# A nanobody interface with ribonuclease P protein component 4

The site considered here poses a problem of mixed chemistry: leucine, valine and aromatic side chains lie among glutamates, lysine and arginine. Covering nonpolar surface is generally favorable, but stripping water from a neighboring charge is costly unless a polar partner replaces it. The target is ribonuclease P protein component 4 from unclassified Candidatus Micrarchaeota, and the binder is a nanobody.

Target sequence: MKRGNQPGSDEIARGRVERLLELAVETYGRDPELAGKYVARARKIAQKHRFSISSKLYCKKCGVPRIPGRTVRVRIKSQTLLYTCLSCNNVKKYSYSSKKTKG

Starting nanobody: QVQLQESGGGLVQPGGSLRLSCAASGFPPDLLSMGWFRQAPGKEREFVAASIADGFFTNYADSVKGRFTISTDNAKNTVYLQMNSLNSGDTAVYYCAAAPSWVGGTRRADDYDYWGQGTQVTVSS

Here is the predicted structure of the unmutated complex.
């Protein structure tokens, strides 16, 4: 599972994931299928290095990169962030904390 | 309308430390990208650090790597910049910046939609 999986190795892997997701966003307009393949590769790298990519960056259901206004709609409803994938209509919810400051 | 409020600037001796904070309030509901830029008199505003997706990615300018750390707290929409080993080259007004989306790199000022008023950091020699 780890071949000398050290902090430096994890940093390199995160850099590779970041570049693939950037490329996915840049590519989506011309070639959505290729953009999806970049996301899929990023996920395989993350899995190999035992970290999860934030689901705010791609749709876990259909694999498209999240691009507000194009592939995802983000709204607040009842203190909940709702990410709706415009490609597959899957909805992902996140807590939205807007409470008072704790003493 | 997003409002960004920086705090924590001030005067510090070379080698010292400061921690900047930036709290965001208002709409839009989620600020996927939050970062810091700085501007010294007579120079262009330059990138310092950014946090994407609640710190899933962090990026730093080469001039601050190893000395500065960007972080977020549990209460989302707040970002910190811990600045250690400060030198006179770090003297500048530091601006918090934010955007609801991440579209490629986050190192360019044009990638950010919202800006704070800035906080002065002065390293005393």
């Amino acid at each position: 599972m780890k071949r000398g999986n050290q902090p430096g190795s994890d940093e390199i892997a995160r850099g590779r994931v970041e570049r693939l997701l950037e490329l996915a966003v840049e590519t989506y307009g011309r070639d959505p299928e290729l953009a999806g393949k970049y996301v899929a590769r990023a996920r395989k790298i993350a899995q190999k290095h035992r970290f999860s990519i934030s689901s705010k960056l791609y749709c876990k259901k259909c694999g498209v990169p999240r691009i507000p206004g194009r592939t995802v709609r983000v709204r607040i409803k009842s203190q909940t962030l709702l990410y709706t994938c415009l490609s597959c209509n899957n909805v992902k919810k996140y807590s939205y904390s807007s409470k008072k400051t704790k003493g | 309308q997003v409002q960004l409020q920086e705090s924590g600037g001030g005067l510090v001796q070379p080698g010292g430390s400061l921690r900047l904070s930036c709290a965001a309030s208002g709409f839009p509901p989620d600020l996927l990208s939050m970062g810091w830029f700085r501007q010294a008199p007579g120079k262009e505003r330059e990138f310092v650090a950014a946090s994407i997706a609640d710190g899933f990615f962090t990026n730093y300018a080469d001039s601050v790597k190893g000395r500065f750390t960007i972080s977020t707290d549990n209460a989302k929409n707040t970002v910190y910049l811990q600045m250690n080993s400060l030198n006179s080259g770090d003297t500048a007004v530091y601006y918090c910046a934010a955007a609801p989306s991440w579209v490629g790199g986050t190192r360019r000022a044009d990638d950010y939609d919202y800006w704070g008023q800035g906080t002065q950091v002065t390293v005393s020699s």

All structures and binding effects below are computed, and would have to be confirmed by experiment. Numbering is sequential along each chain rather than by an antibody scheme. Residues belong to the nanobody unless assigned to the target. Each mutant is made from, and compared with, the template, meaning the best design so far.

In the starting model, D30 of the CDR1 loop forms a salt bridge with target K56 and a hydrogen bond to target Y83. In CDR2, F56 lies along target residues F51 to S54, while F57 covers target V17, E18, L21 and L57. From CDR3, W102 reaches target L21, E22 and L57.

## CDR1 and the flanks of CDR3

The P29M mutant is predicted to bind worse. P29 rests against target I76, whereas the methionine mutant cannot be placed reliably. Proline restricts the backbone, so its removal may loosen CDR1.

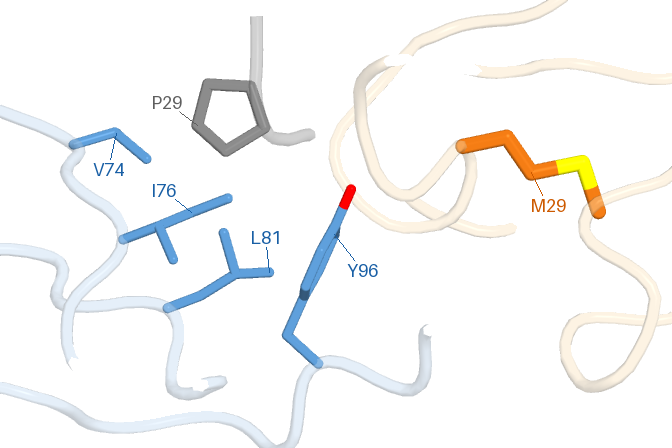
P29M is laid onto the template's pose near target V74, I76, L81 and Y96, with the old side chain gray, the new one orange and target residues blue. Throughout, dashed lines are the polar contacts of just the one model drawn; the description keeps to bonds found in a majority of the models.

T106R is predicted to be beneficial, and this mutant becomes the template. Neither threonine nor arginine holds a persistent contact, so the contacts do not explain the gain. Longer-range attraction to the target's glutamates is one possibility.

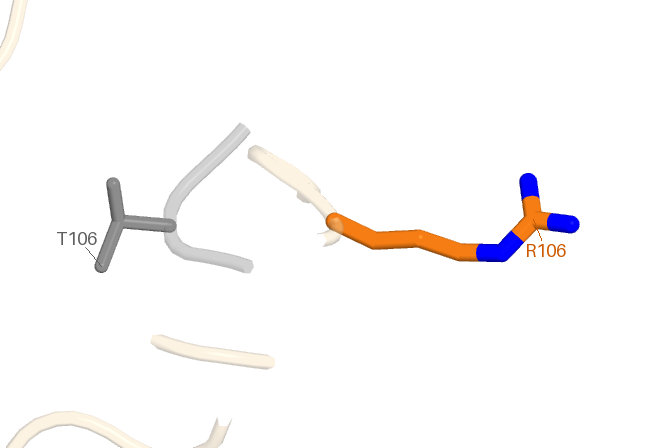
T106R is shown with the old binder laid onto the new pose and no target residue near enough to draw.

Together, G26W and F27L are disfavored by the calculation. W26 reaches target K100, but position 27 gives up a faint contact with target I76. Elsewhere, D30 loses its hydrogen bond to target Y83 and F56 leaves target S54, losses that may outweigh the added contact.

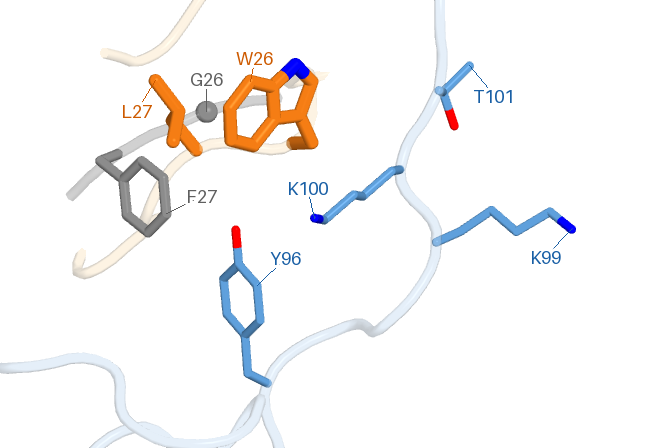
G26W and F27L appear near target Y96, K99, K100 and T101.

Combining P29F with P100F gives a large predicted loss. In the template, P29 meets target I76 and P100 has no lasting partner; the mutant has no dependable binding geometry. Replacing two prolines may disturb the shapes of both loops.

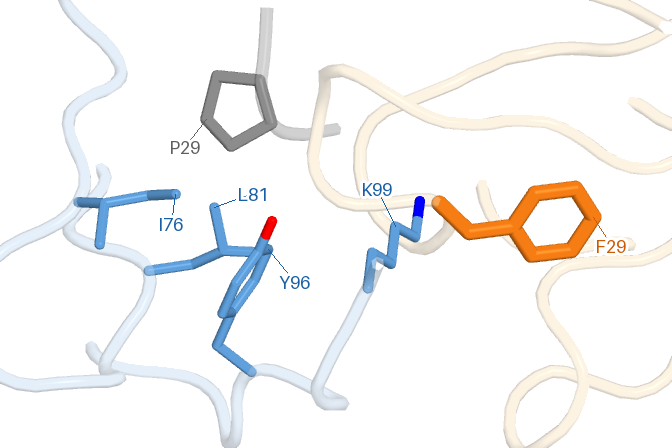
P29F is laid onto the template's pose beside target I76, L81, Y96 and K99.

## The target helix and the region around target K56

The mutant carrying F57Y and G104D is predicted to bind far worse, and its placement is uncertain. F57 covers a partly nonpolar patch, and G104 grazes target E22. Burying a hydroxyl or setting one carboxylate beside another could each be costly.

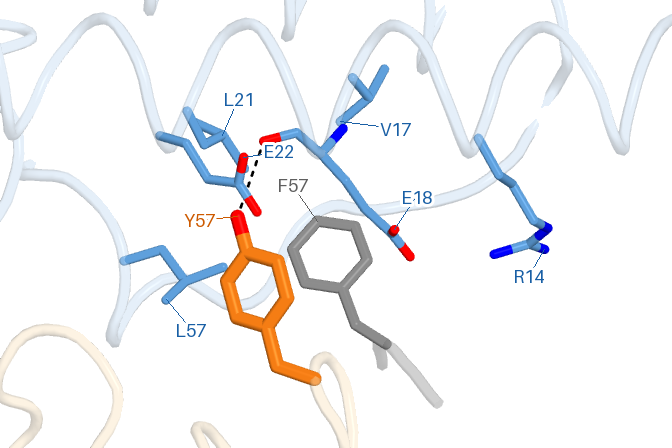
F57Y is shown among target R14, V17, E18, L21, E22 and L57.

W102F with R107Y is predicted to boost binding greatly, and both substitutions enter the template. The smaller ring at 102 retains the contacts with target L21, E22 and L57. Y107 forms a hydrogen bond to target E18, where arginine had no stable partner, and L32 now reaches target L57. Preserved packing plus a new polar bond plausibly explains the gain, although neither substitution can be credited alone.

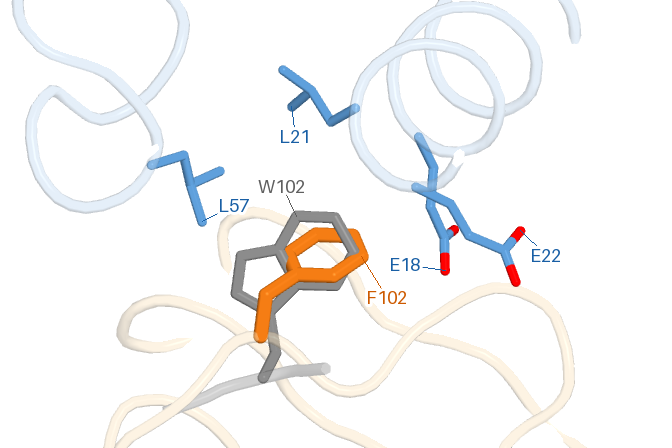
W102F faces target E18, L21, E22 and L57.

The pair D30E and G104Y is predicted to be strongly deleterious. Y104 settles against target E22, but the nanobody shifts. E30 keeps only glancing contacts in place of aspartate's bonds to target K56 and Y83, and L32 parts from target K56 and L57. Either the longer acid or the bulky ring could cause the displacement.

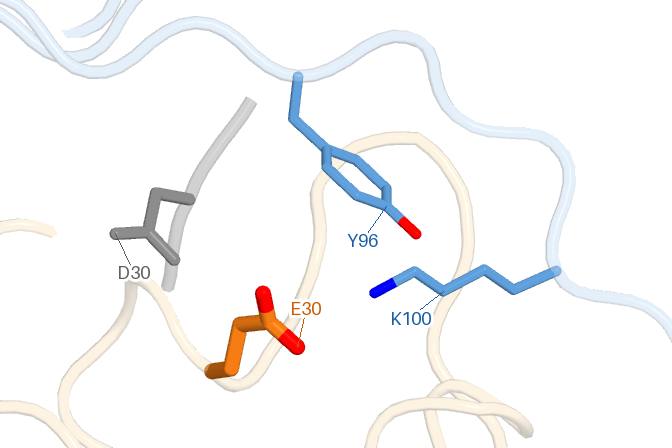
D30E appears near target Y96 and K100, with the old binder laid onto the new pose.

Introducing F102W and R106L is predicted to diminish binding sharply. Tryptophan meets the same target residues as phenylalanine, while leucine loses the fleeting contacts that R106 makes in this template with target E22 and E26. Across the interface, D30 loses its salt bridge and hydrogen bond. Ring size, lost charge or both may be responsible.

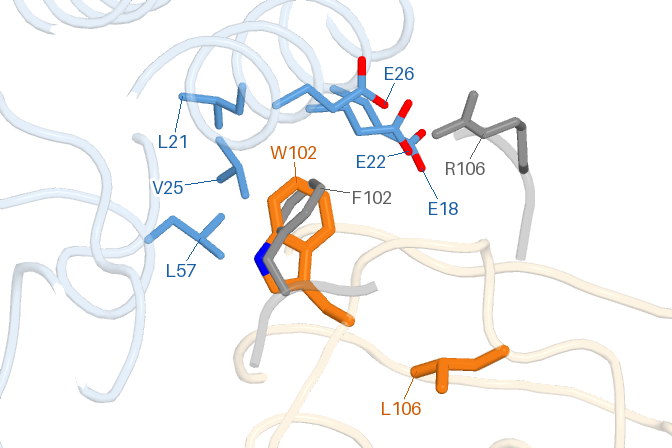
F102W and R106L are shown with target E18, L21, E22, V25, E26 and L57.

F56K paired with G104Y is heavily disfavored by the calculation. F56 lies against target F51 to S54 and L57, with a backbone hydrogen bond to target R14, whereas lysine only brushes target S52. Y104 gains contacts with target L21, E22 and V25, yet the nanobody moves and D30 loses its partners. The new helix contacts apparently cannot make up for these losses.

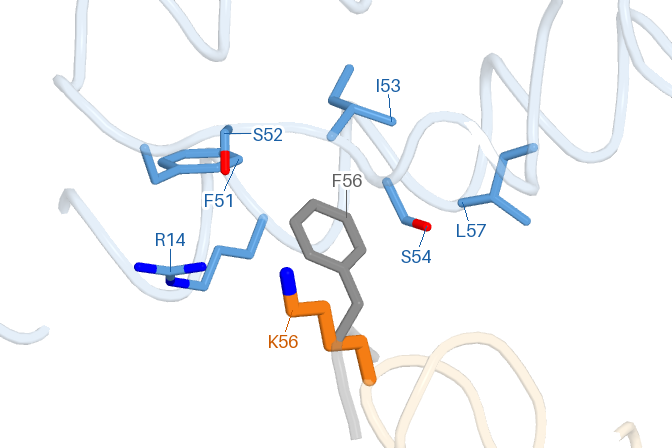
F56K is shown beside target R14, F51 to S54 and L57.

## CDR3 and CDR2 between target E18 and P68

For F102G, the result is a large predicted loss. The ring's packing against target L21, E22 and L57 gives way to scattered, marginal contacts, the nanobody is repositioned, and the D30 interactions disappear. This single substitution suggests that a large side chain at 102 helps seat the whole binder.

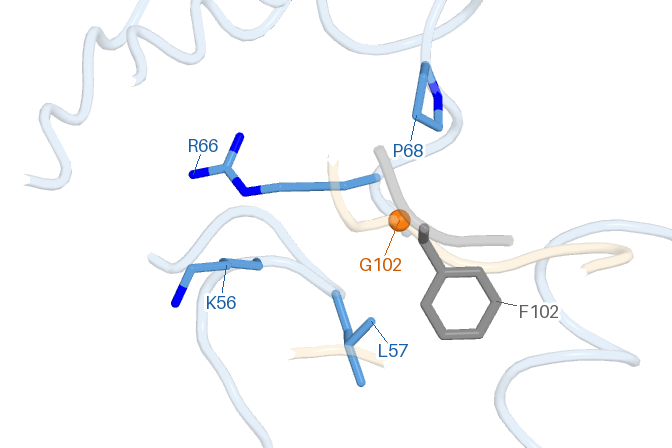
F102G appears near target K56, L57, R66 and P68, with the old binder laid onto the new pose.

With Y107D, the nanobody is predicted to bind much worse. The tyrosine that hydrogen-bonds to target E18 is gone, and no trustworthy arrangement emerges. Aspartate is shorter and negatively charged, so it probably both forfeits the bond and repels the glutamate.

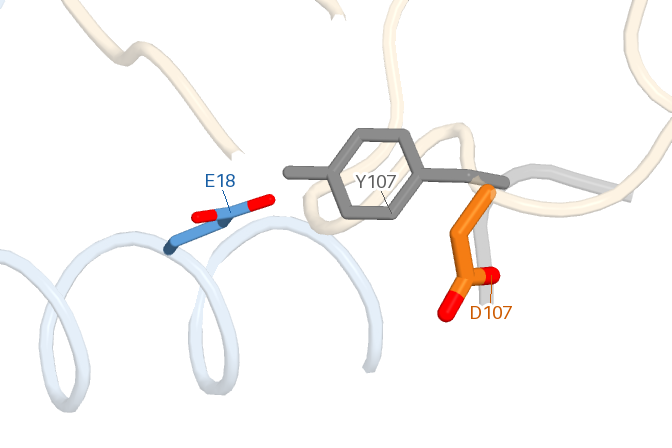
Y107D is laid onto the template's pose beside target E18.

S101D and F102R together are predicted to be highly deleterious. In the template, S101 contacts target P68 and F102 covers target L21 and L57; the mutant's position is unresolved. Charged groups would be expected to suit these nonpolar partners poorly, though the two effects cannot be separated.

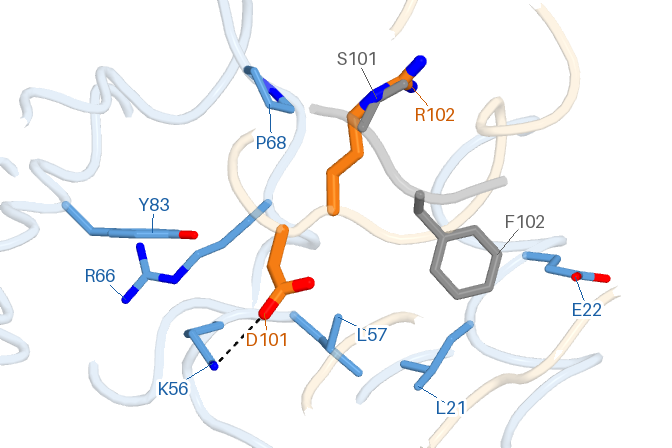
S101D and F102R are shown with target residues including L21, E22, L57 and P68.

F57L and S101K together are predicted to bind better, and the mutant becomes the template. The nanobody's new L57 contacts target R14 and E18, giving up target V17, L21 and L57, while K101 keeps the contact with target P68. F56 picks up target V17 and the P28 backbone bonds to target Y96, although N59 loses its bond to target E18 and F102 leaves target L57. The gain may reflect a better overall fit, and cannot be assigned to either substitution.

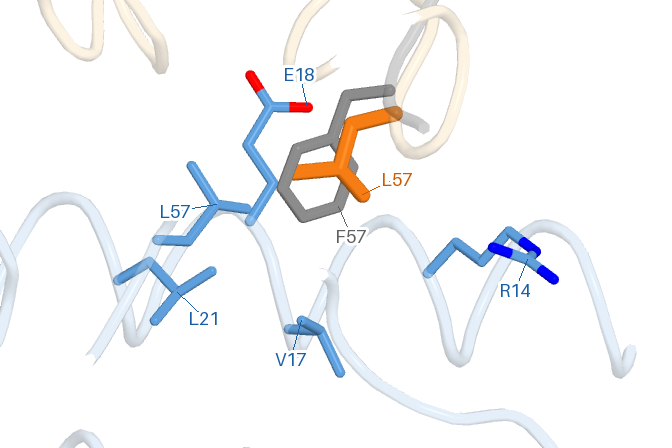
F57L is shown among target R14, V17, E18, L21 and L57.

## Loop positions at the rim

V103G combined with G104R produces a severe predicted loss. V103 has no regular partner, G104 only skims target E18 and E22, and the mutant yields no reliable complex. The contacts say little here, though moving a glycine could alter the conformation of CDR3.

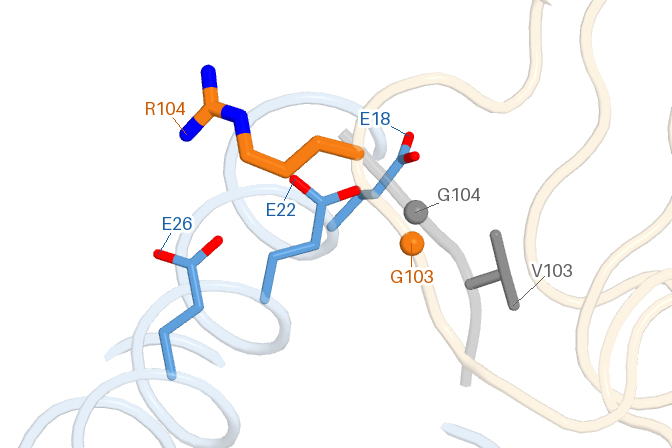
V103G and G104R appear near target E18, E22 and E26.

The S33I and G104R mutant is strongly disfavored by the calculation. Neither new side chain engages the target, and the nanobody changes orientation. R106 forms a salt bridge with target E18, but Y107 and the G105 backbone lose their hydrogen bonds to it, and P28 loses its bond to target Y96. The exchange appears to be a poor one.

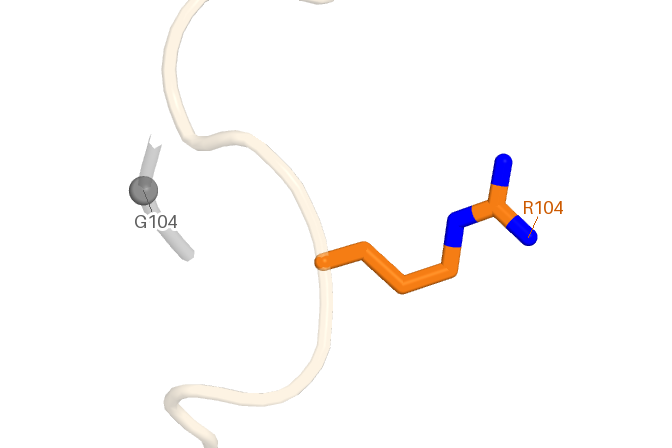
G104R is shown with the old binder laid onto the new pose and no target residue in drawing range.

P100L with D111F is predicted to diminish binding substantially. Of the original residues, only P100 touches the target, lightly at target P68, and neither replacement makes a lasting contact. CDR1 nevertheless gains contacts with target I76 while losing the D30 salt bridge and the P28 hydrogen bond, which suggests an indirect effect through loop shape.

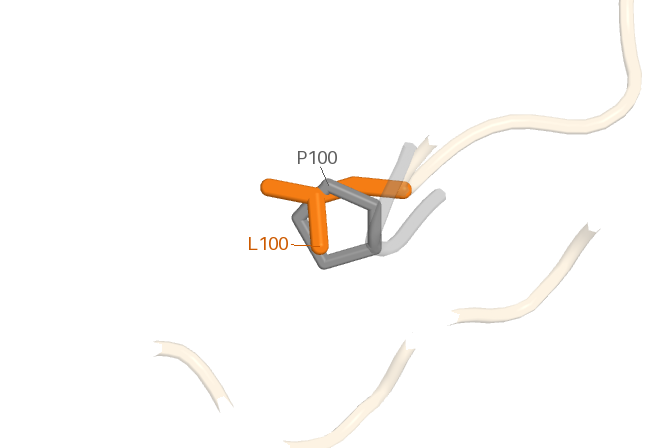
P100L is shown with no target residue close enough to draw.

## The CDR2 contact patch and the acidic face of the helix

A mutant bearing D30E and F56W is predicted to bind far worse. Here E30 preserves the bonds to target K56 and Y83. W56 retains most of phenylalanine's contacts, trading target F51 for L21 and adding a hydrogen bond to the backbone of target S52. P28, A53 and the nanobody's L57 each lose an interaction, perhaps to accommodate the larger side chains, but the contacts do not readily explain so large a loss.

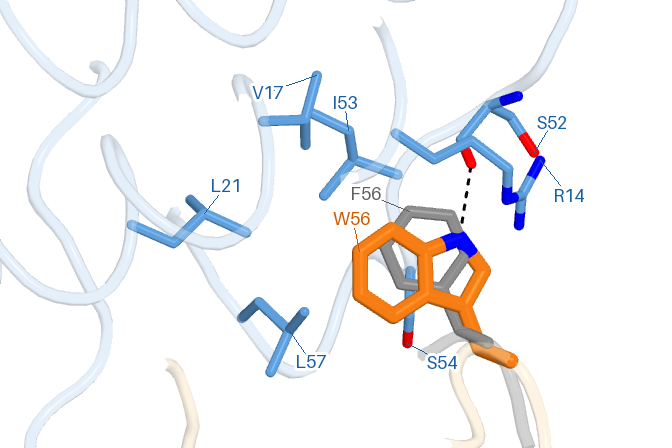
F56W is shown among target R14, V17, L21, S52 to S54 and L57.

On its own, G104R is predicted to be deleterious. Where glycine hardly reaches target E18 and E22, arginine lies along target E22, V25 and E26 and forms a salt bridge with the last. However, the G105 backbone bond moves from target E18 to E22, and L32 leaves target L57. An exposed salt bridge may be worth less than the loop geometry that glycine permits.

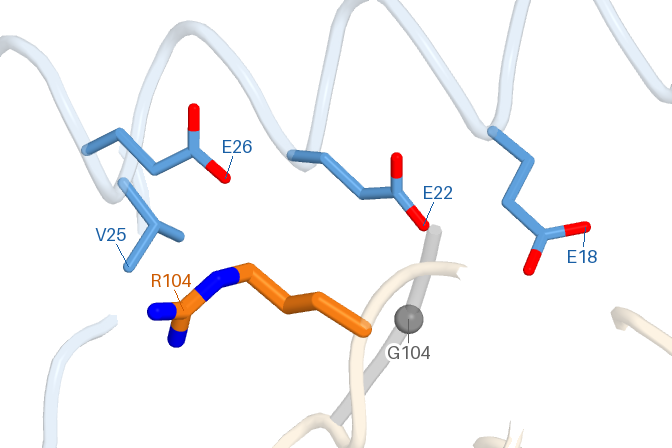
G104R appears beside target E18, E22, V25 and E26.

L32S together with F56L brings a large predicted loss. In the template, L32 contacts target K56 and L57, and F56 spans target V17, F51 to S54 and L57. The mutant cannot be positioned with confidence, plausibly because both substitutions withdraw nonpolar surface from around target L57.

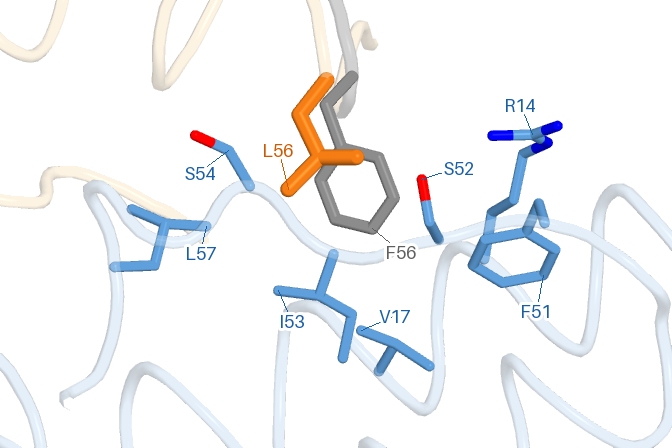
F56L is shown with target R14, V17, F51 to S54 and L57.

## What the site asks of a binder

The best design carries F57L, S101K, W102F, T106R and R107Y. It is predicted to bind far better than the starting nanobody, and its interface is modelled with confidence.

Final sequence: QVQLQESGGGLVQPGGSLRLSCAASGFPPDLLSMGWFRQAPGKEREFVAASIADGFLTNYADSVKGRFTISTDNAKNTVYLQMNSLNSGDTAVYYCAAAPKFVGGRYRADDYDYWGQGTQVTVSS

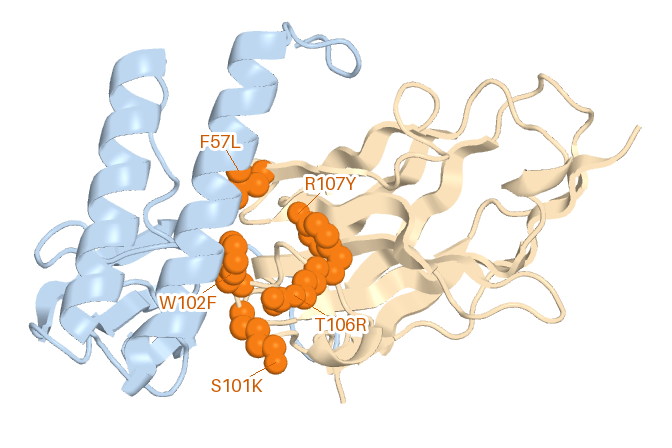
The final complex is shown with the target pale blue, the nanobody pale orange and the side chains that differ from the start as orange spheres.

The predictions favor two phenylalanines as nonpolar anchors: F56 against target V17, F51 to S54 and L57, and F102 against target L21 and E22. L32 and A53 add cover over target L57. Around these, the favored design supplies polar partners: D30 and D54 for target K56, D30 also for target Y83, and Y107 and the G105 backbone for target E18. Arginine is preferred to threonine at 106 despite lacking a firm contact, and leucine at 57 and lysine at 101 are supported only as a pair.

Single substitutions argue against removing the ring at 102, placing an acid at 107, and exchanging P29 for methionine or G104 for arginine. Every mutant that alters D30, F56 or P100 is also disfavored, although each carries a second substitution. More broadly, the predictions favor keeping the prolines and glycine that probably shape the loops, and disfavor new contacts at the rim that come at the expense of established ones.